User: The target is the HPt (histidine-containing phosphotransfer) domain-containing protein from Halarsenatibacter silvermanii: MQLIFVNNFLRGDYMADDSAGEFVVNVDKDLKDLIPMFMENRSSDIGNFKEMLKNDNFDEIEELAHKIKGSGGSYGFDRMTELAREIEKAAECRNEDRIAELIAEFEEHLNKVEIVYE
The starting binder is a nanobody: QVQLQESGGGLVQPGGSLRLSCAASGDISSISIYGWYRQAPGHQRELVAVKLDDFNEEYTESVKGRFTISRDNARKMVYLQMNSLKPEDTAVYYCNAISISDDGGRRRVYHYWGQGTQVTVSS

Computed backbone of the complex, before any changes:
């Protein structure tokens, strides 16, 4: 009996494991009804962050980021919560360039997140 | 067991205000999230507002700036203040409470519902 080279096997069957860890959010299925509202409000927050930064409203950025940090933790959005914490910290330091960078990462995360109900 | 009882619905003119109340009773120590849903004739029940904790609340876009959800822990009450009411807000409004608990190391999520209160905004 001859061993068969397995390189063709593994390419087709396991595709999403590296992307799944970064942008997959597991949410309890009984909280499913709340998620569209949560996501819609986060999209609105991106616009608000951009306007606040344009106007140098660092205190408002800090306050909004603090609120998002609490909301994200409620649903298990760990990456979003981390980004909100970093935005809050950067706003406290009035670090405009860092805030702009973090808002872009926040927007990318929101656009790429895949929600799995379990 | 948790019981929810809504009150405060009624008939109001466009531009008017109503305050809905929801009294929570029973084993409410595990209630983490309160919410208000509404259902208009011919539509699915939709989430309107949630009170995630004492400091965090969220709203559907169509009611932002007009509706305010609040919670009085001492009185075991949840409120929905509805201002600038529109005919589109006409619906049966339901109080919702979500219990999150650990039961033998496994997380349990359970919903409780009131029986609903009618809000009618007549043109």
């Amino acid at each position: 009996m001859q061993l068969i080279f397995v390189n063709n096997f593994l390419r087709g069957d396991y595709m999403a494991d590296d992307s799944a860890g970064e942008f997959v959010v597991n949410v309890d299925k009984d909280l499913k009804d709340l998620i569209p509202m949560f996501m819609e409000n986060r999209s609105s927050d991106i616009g608000n962050f951009k306007e606040m930064l344009k106007n140098d409203n660092f205190d408002e950025i800090e306050e909004l980021a603090h609120k998002i940090k609490g909301s994200g933790g409620s649903y298990g959005f760990d990456r979003m919560t981390e980004l909100a914490r970093e935005i809050e910290k950067a706003a406290e330091c009035r670090n405009e360039d860092r805030i702009a960078e973090l808002i872009a990462e926040f927007e990318e995360h929101l656009n790429k997140v895949e929600i799995v109900y379990e | 067991q948790v019981q929810l009882q809504e009150s405060g619905g009624g008939l109001v003119q466009p531009g008017g205000s109503l305050r809905l109340s929801c009294a929570a009773s029973g084993d409410i120590s595990s209630i983490s999230i309160y919410g208000w849903y509404r259902q208009a004739p011919g539509h699915q029940r939709e989430l309107v507002a949630v009170k995630l904790d004492d400091f965090n609340e969220e709203y559907t876009e169509s009611v932002k700036g007009r509706f305010t959800i609040s919670r009085d822990n001492a009185r075991k009450m949840v409120y929905l203040q509805m201002n600038s009411l529109k005919p589109e807000d006409t619906a049966v409004y339901y109080c919702n409470a979500i219990s999150i608990s650990d039961d033998g190391g496994r997380r349990r999520v359970y919903h409780y519902w009131g029986q609903g209160t009618q809000v009618t905004v007549s043109s």
How does it sit?

Expert: All structures and binding outcomes here are computed, not measured. Numbering runs sequentially along each chain, without an antibody scheme. The nanobody lies against a mostly helical surface. Its I33, L47, V50 and I98 gather around target L34, while CDR3 reaches target D28, D30 and L31. In CDR2, L52 rests against target S71 and Y75, and E58 forms a salt bridge with target R42.

User: What is the predicted effect of Y59→H, in CDR2?

Expert: A reduction in binding. Y59 makes a backbone hydrogen bond to target N41, whereas histidine only grazes target M37. The tyrosine may help position this stretch of backbone. The starting sequence remains the working design.

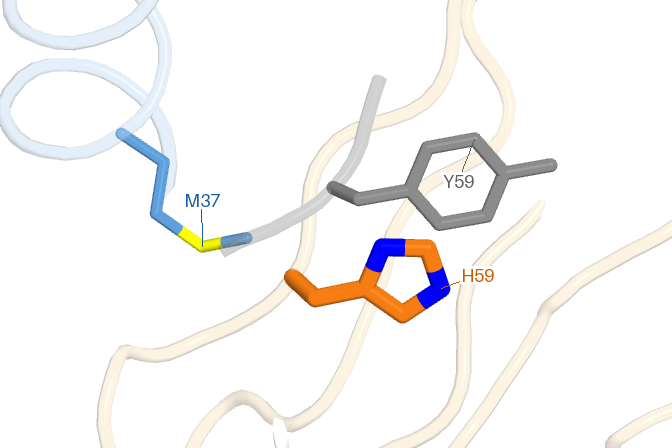
Y59→H near target M37, with the old side chain gray, the new one orange and target residues blue. Each close-up shows one of several predicted models, with close polar atoms joined by dashes; some don't hold up in repeat predictions, and the text doesn't count them.

User: If N56→D and E58→Y, both in CDR2, were the only differences, would binding stay the same?

Expert: No, it is predicted to decrease. Y58 keeps contact with target M37 but loses the salt bridge to R42 and hydrogen bonds to N41 and S71. The pose shifts, and binder position 56, previously peripheral, takes over bonding to N41 and R42. That apparently compensates only partly, and neither mutation is kept.

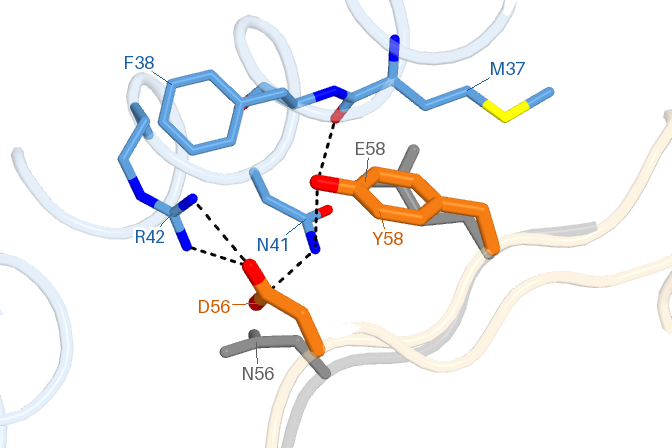
N56→D and E58→Y near target M37, F38, N41 and R42, with the old binder laid onto the new pose.

User: With E58→Y and Y59→Q, would the binder hold on more firmly?

Expert: No, far less firmly in the prediction. Y58 again retains only target M37, Q59 loses the backbone bond to target N41, and the pose moves. No replacement acid reaches target R42 this time, which may explain the larger loss. Both are dropped.

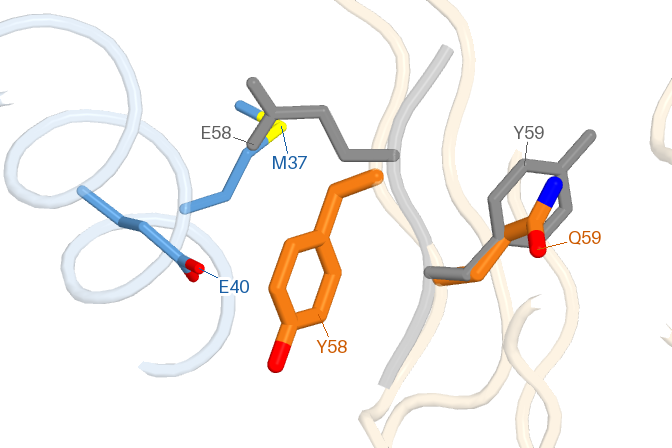
E58→Y and Y59→Q near target M37 and E40, with the old binder laid onto the new pose.

User: What about L52→Y with F55→D, also in CDR2?

Expert: A predicted improvement. Y52 preserves leucine's contacts with target S71 and Y75, adds S74 and hydrogen-bonds to Y75. A ring bearing a hydroxyl plausibly suits this partly polar patch. Binder position 55 has no stable contact before or after, though its contribution cannot be separated. Both mutations enter the working design.

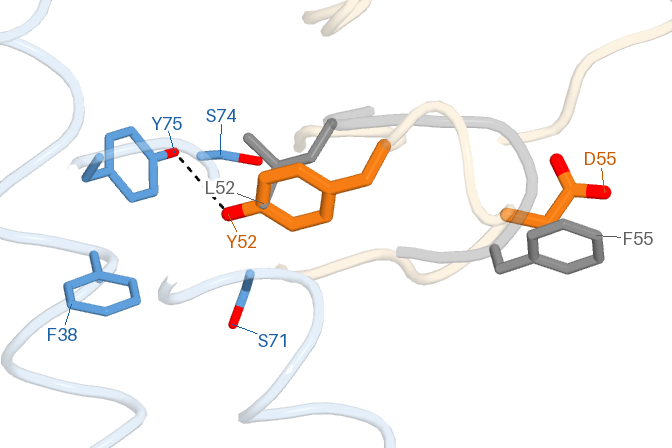
L52→Y and F55→D near target F38, S71, S74 and Y75.

User: Would E58→L alone leave binding unchanged?

Expert: No, predicted binding falls sharply. Glutamate pairs with target R42 and touches K67, while leucine lies against M37 and N41 in a shifted pose. This single mutation suggests that nonpolar contact cannot replace the charge pair. E58 stays.

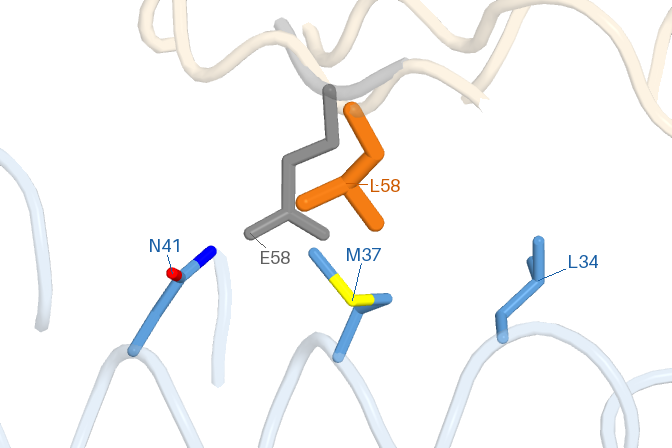
E58→L near target L34, M37 and N41, with the old binder laid onto the new pose.

User: Would E58→D, together with V109→N in CDR3, give a firmer hold?

Expert: Yes, a firmer one is predicted. The shorter acid keeps the salt bridge to target R42 and touches N41 instead of K67, while binder D55 and N56 gain hydrogen bonds to K67. N109 gives up valine's contact with target D30, retains D28 and L31, and adds a hydrogen bond to D28. Either mutation could be responsible, and both are carried forward.

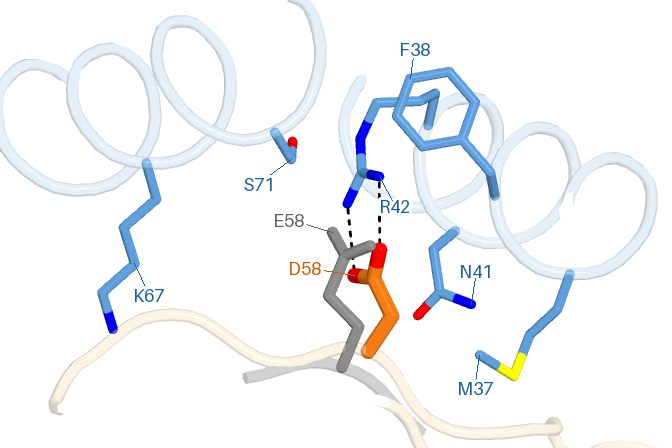
E58→D near target M37, F38, N41, R42, K67 and S71.

User: What comes of V50→D and D58→F in CDR2?

Expert: A large predicted reduction, with no reliable placement of the binder. The pair puts a charge where valine meets target L34 and M37, and removes the acid facing target R42. Both look costly, and neither is kept.

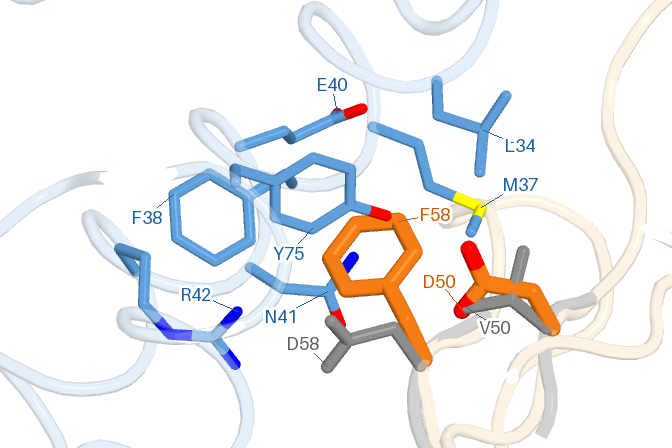
V50→D and D58→F laid onto the earlier pose, near target L34, M37, F38, E40, N41, R42 and Y75.

User: With V50→L and Y59→H, does binding hold steady?

Expert: No, it is expected to decrease. L50 still touches target L34 and M37, and H59 here retains the backbone bond to target N41, so the contacts do not explain the loss. Y59→H is unfavorable alone, so leucine may not be the cause. The working design stands.

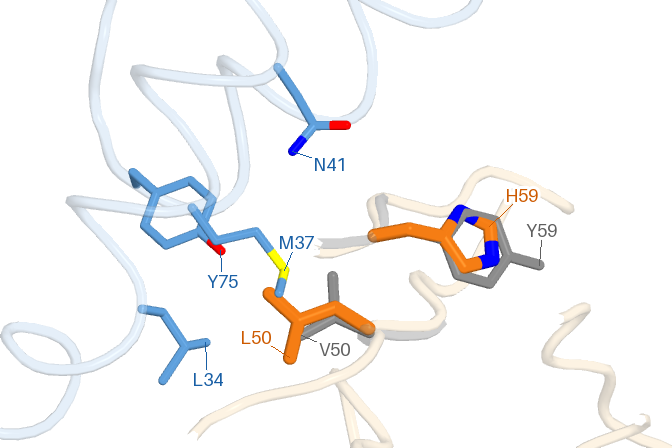
V50→L and Y59→H near target L34, M37, N41 and Y75.

User: Would N56→S tighten the grip?

Expert: No, the modelled grip is about as firm as before. Serine still touches target K67 but loses asparagine's hydrogen bond to its backbone, and binder D55 loses its bond to K67 too. Those bonds seem dispensable. N56 is retained.

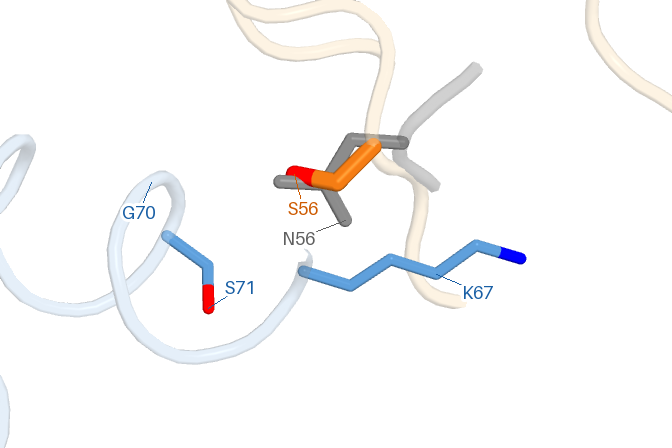
N56→S near target K67, G70 and S71.

User: What is the outcome of Y52→R with N109→L?

Expert: Weaker predicted binding. R52 still hydrogen-bonds to target Y75, but loses S71 and brings positive charge close to target R42. L109 regains target D30 while giving up the hydrogen bond to D28. Repulsion, the missing bond or both may contribute. Neither mutation is adopted.

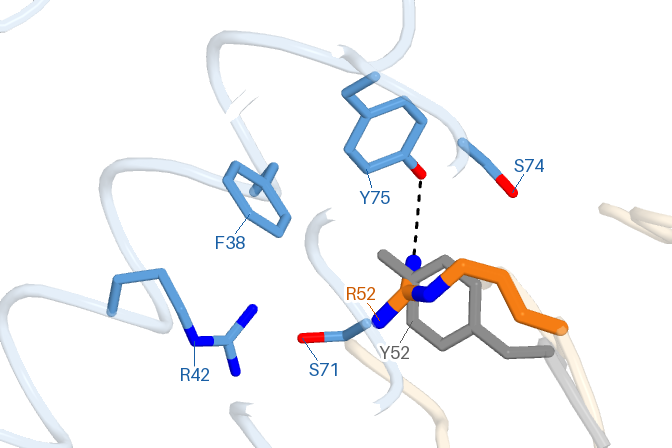
Y52→R near target F38, R42, S71, S74 and Y75.

User: Would binding be the same with D58→I and, in CDR3, R107→L?

Expert: No, it drops steeply in the prediction, which finds no dependable pose. Binder R107 has no stable target contact to lose, so removing D58's salt bridge to target R42 is the likelier cause. Both are discarded.

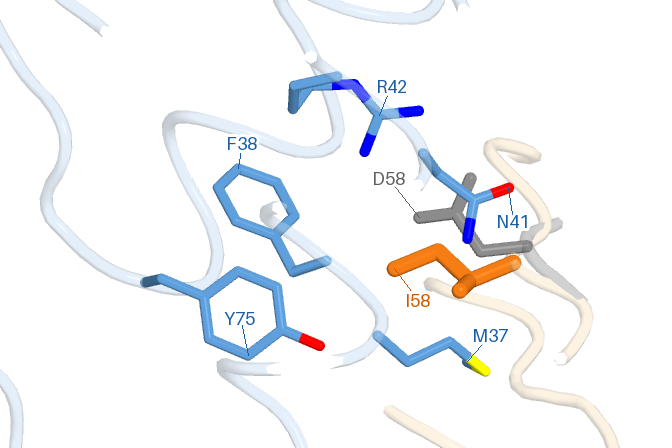
D58→I laid onto the earlier pose, near target M37, F38, N41, R42 and Y75.

User: Would D58→L with Y59→S hold the target more firmly?

Expert: No, far less firmly as modelled, and the binder's position is again uncertain. The original residues engage target R42 and N41, so changing both probably unsettles that part of the interface. The working design keeps D58 and Y59.

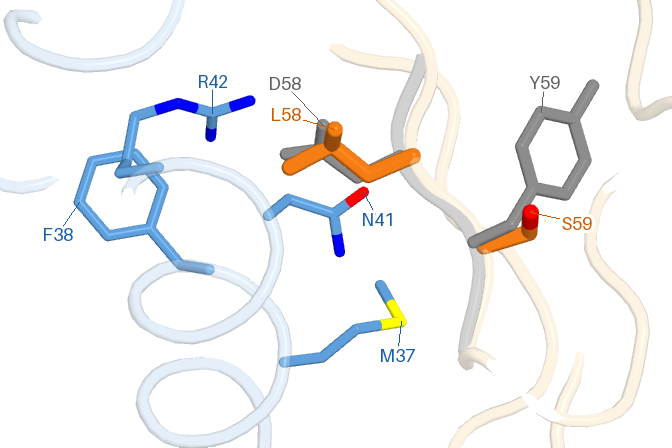
D58→L and Y59→S laid onto the earlier pose, near target M37, F38, N41 and R42.

User: What does I33→L, in CDR1, do?

Expert: It improves predicted binding. Isoleucine sits against target L34, whereas leucine only brushes L34, S74 and Y75. The contacts offer no clear explanation, although the different branching might fit more comfortably. L33 joins the working design.

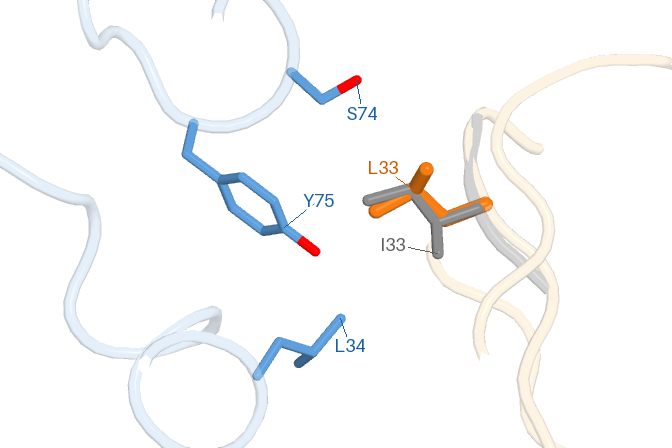
I33→L near target L34, S74 and Y75.

User: If V50→K and Y59→H were the only differences, would binding be maintained?

Expert: No, a large decrease is predicted. K50 still touches target L34 and M37, and H59 keeps the backbone bond to target N41. The loss exceeds that with V50→L and the same histidine, suggesting a cost for placing charge against nonpolar residues, though that candidate also differs at binder position 33. Neither mutation stays.

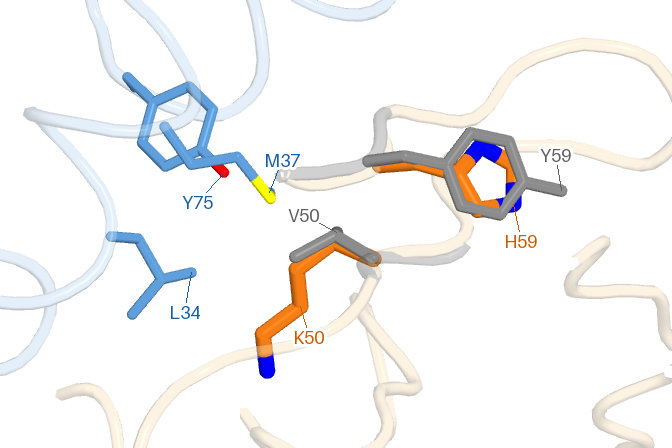
V50→K and Y59→H near target L34, M37 and Y75.

User: Would I98→H and N109→Q, both in CDR3, strengthen the hold?

Expert: No, the computed hold is weaker. Isoleucine nestles against target L31 and L34, which the more polar histidine only skims. The longer Q109 touches target D30 but loses L31 and the hydrogen bond to D28. Either change could matter, and both are left out.

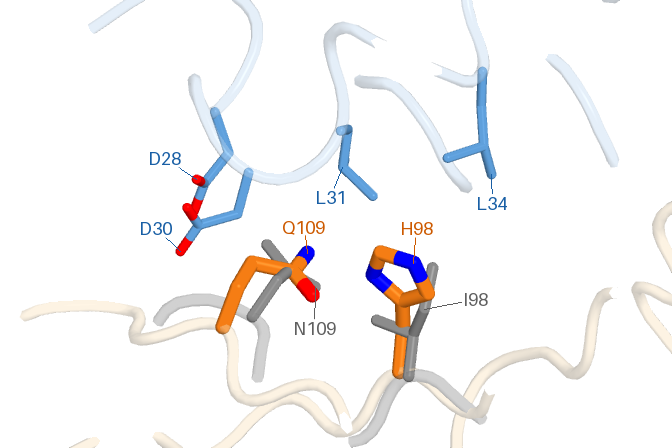
I98→H and N109→Q near target D28, D30, L31 and L34.

User: What is the binding outcome of D55→E?

Expert: No meaningful predicted shift. Either acid bonds to target K67 through the binder's backbone, which probably makes side-chain length unimportant. D55 stays.

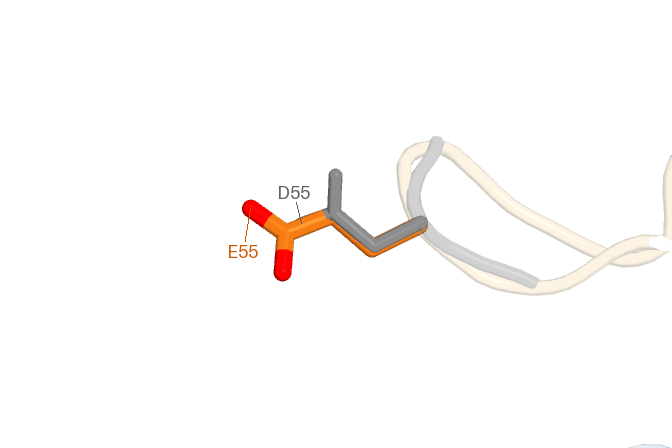
D55→E, with no target residue close enough to be drawn.

User: Which design is best overall?

Expert: The one carrying I33→L, L52→Y, F55→D, E58→D and V109→N, with a confidently modelled interface and far better predicted binding than the start.
Its sequence is: QVQLQESGGGLVQPGGSLRLSCAASGDISSISLYGWYRQAPGHQRELVAVKYDDDNEDYTESVKGRFTISRDNARKMVYLQMNSLKPEDTAVYYCNAISISDDGGRRRNYHYWGQGTQVTVSS

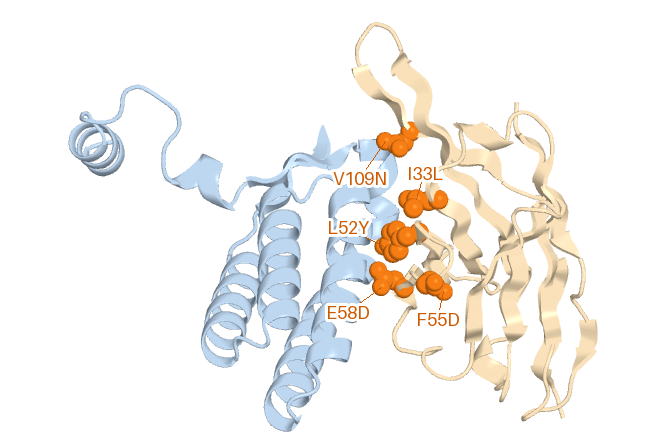
The whole final complex, with the target pale blue, the binder pale orange and side chains that differ from the start as orange spheres.

User: What does this target want from a binder?

Expert: The predictions most clearly favor an acid at binder position 58, facing target R42. Every candidate with an aromatic or aliphatic residue there fares worse. Next door, they prefer Y59 to histidine, with its backbone bonded to target N41.

They also favor nonpolar side chains over target L31, L34 and M37, supplied by binder L47, V50 and I98, with leucine preferred to isoleucine at 33. Hydrogen-bonding residues appear to suit the flanks: binder Y52 against target S71, S74 and Y75, and binder N109 at target D28, although each is only assessed alongside another mutation. Binder positions 55 and 56 tolerate the conservative swaps tried.

Above all, the predictions argue against removing the acid at 58. Less directly, they discourage charge at binder position 50, histidine at 98, and a positive side chain at 52, close to target R42.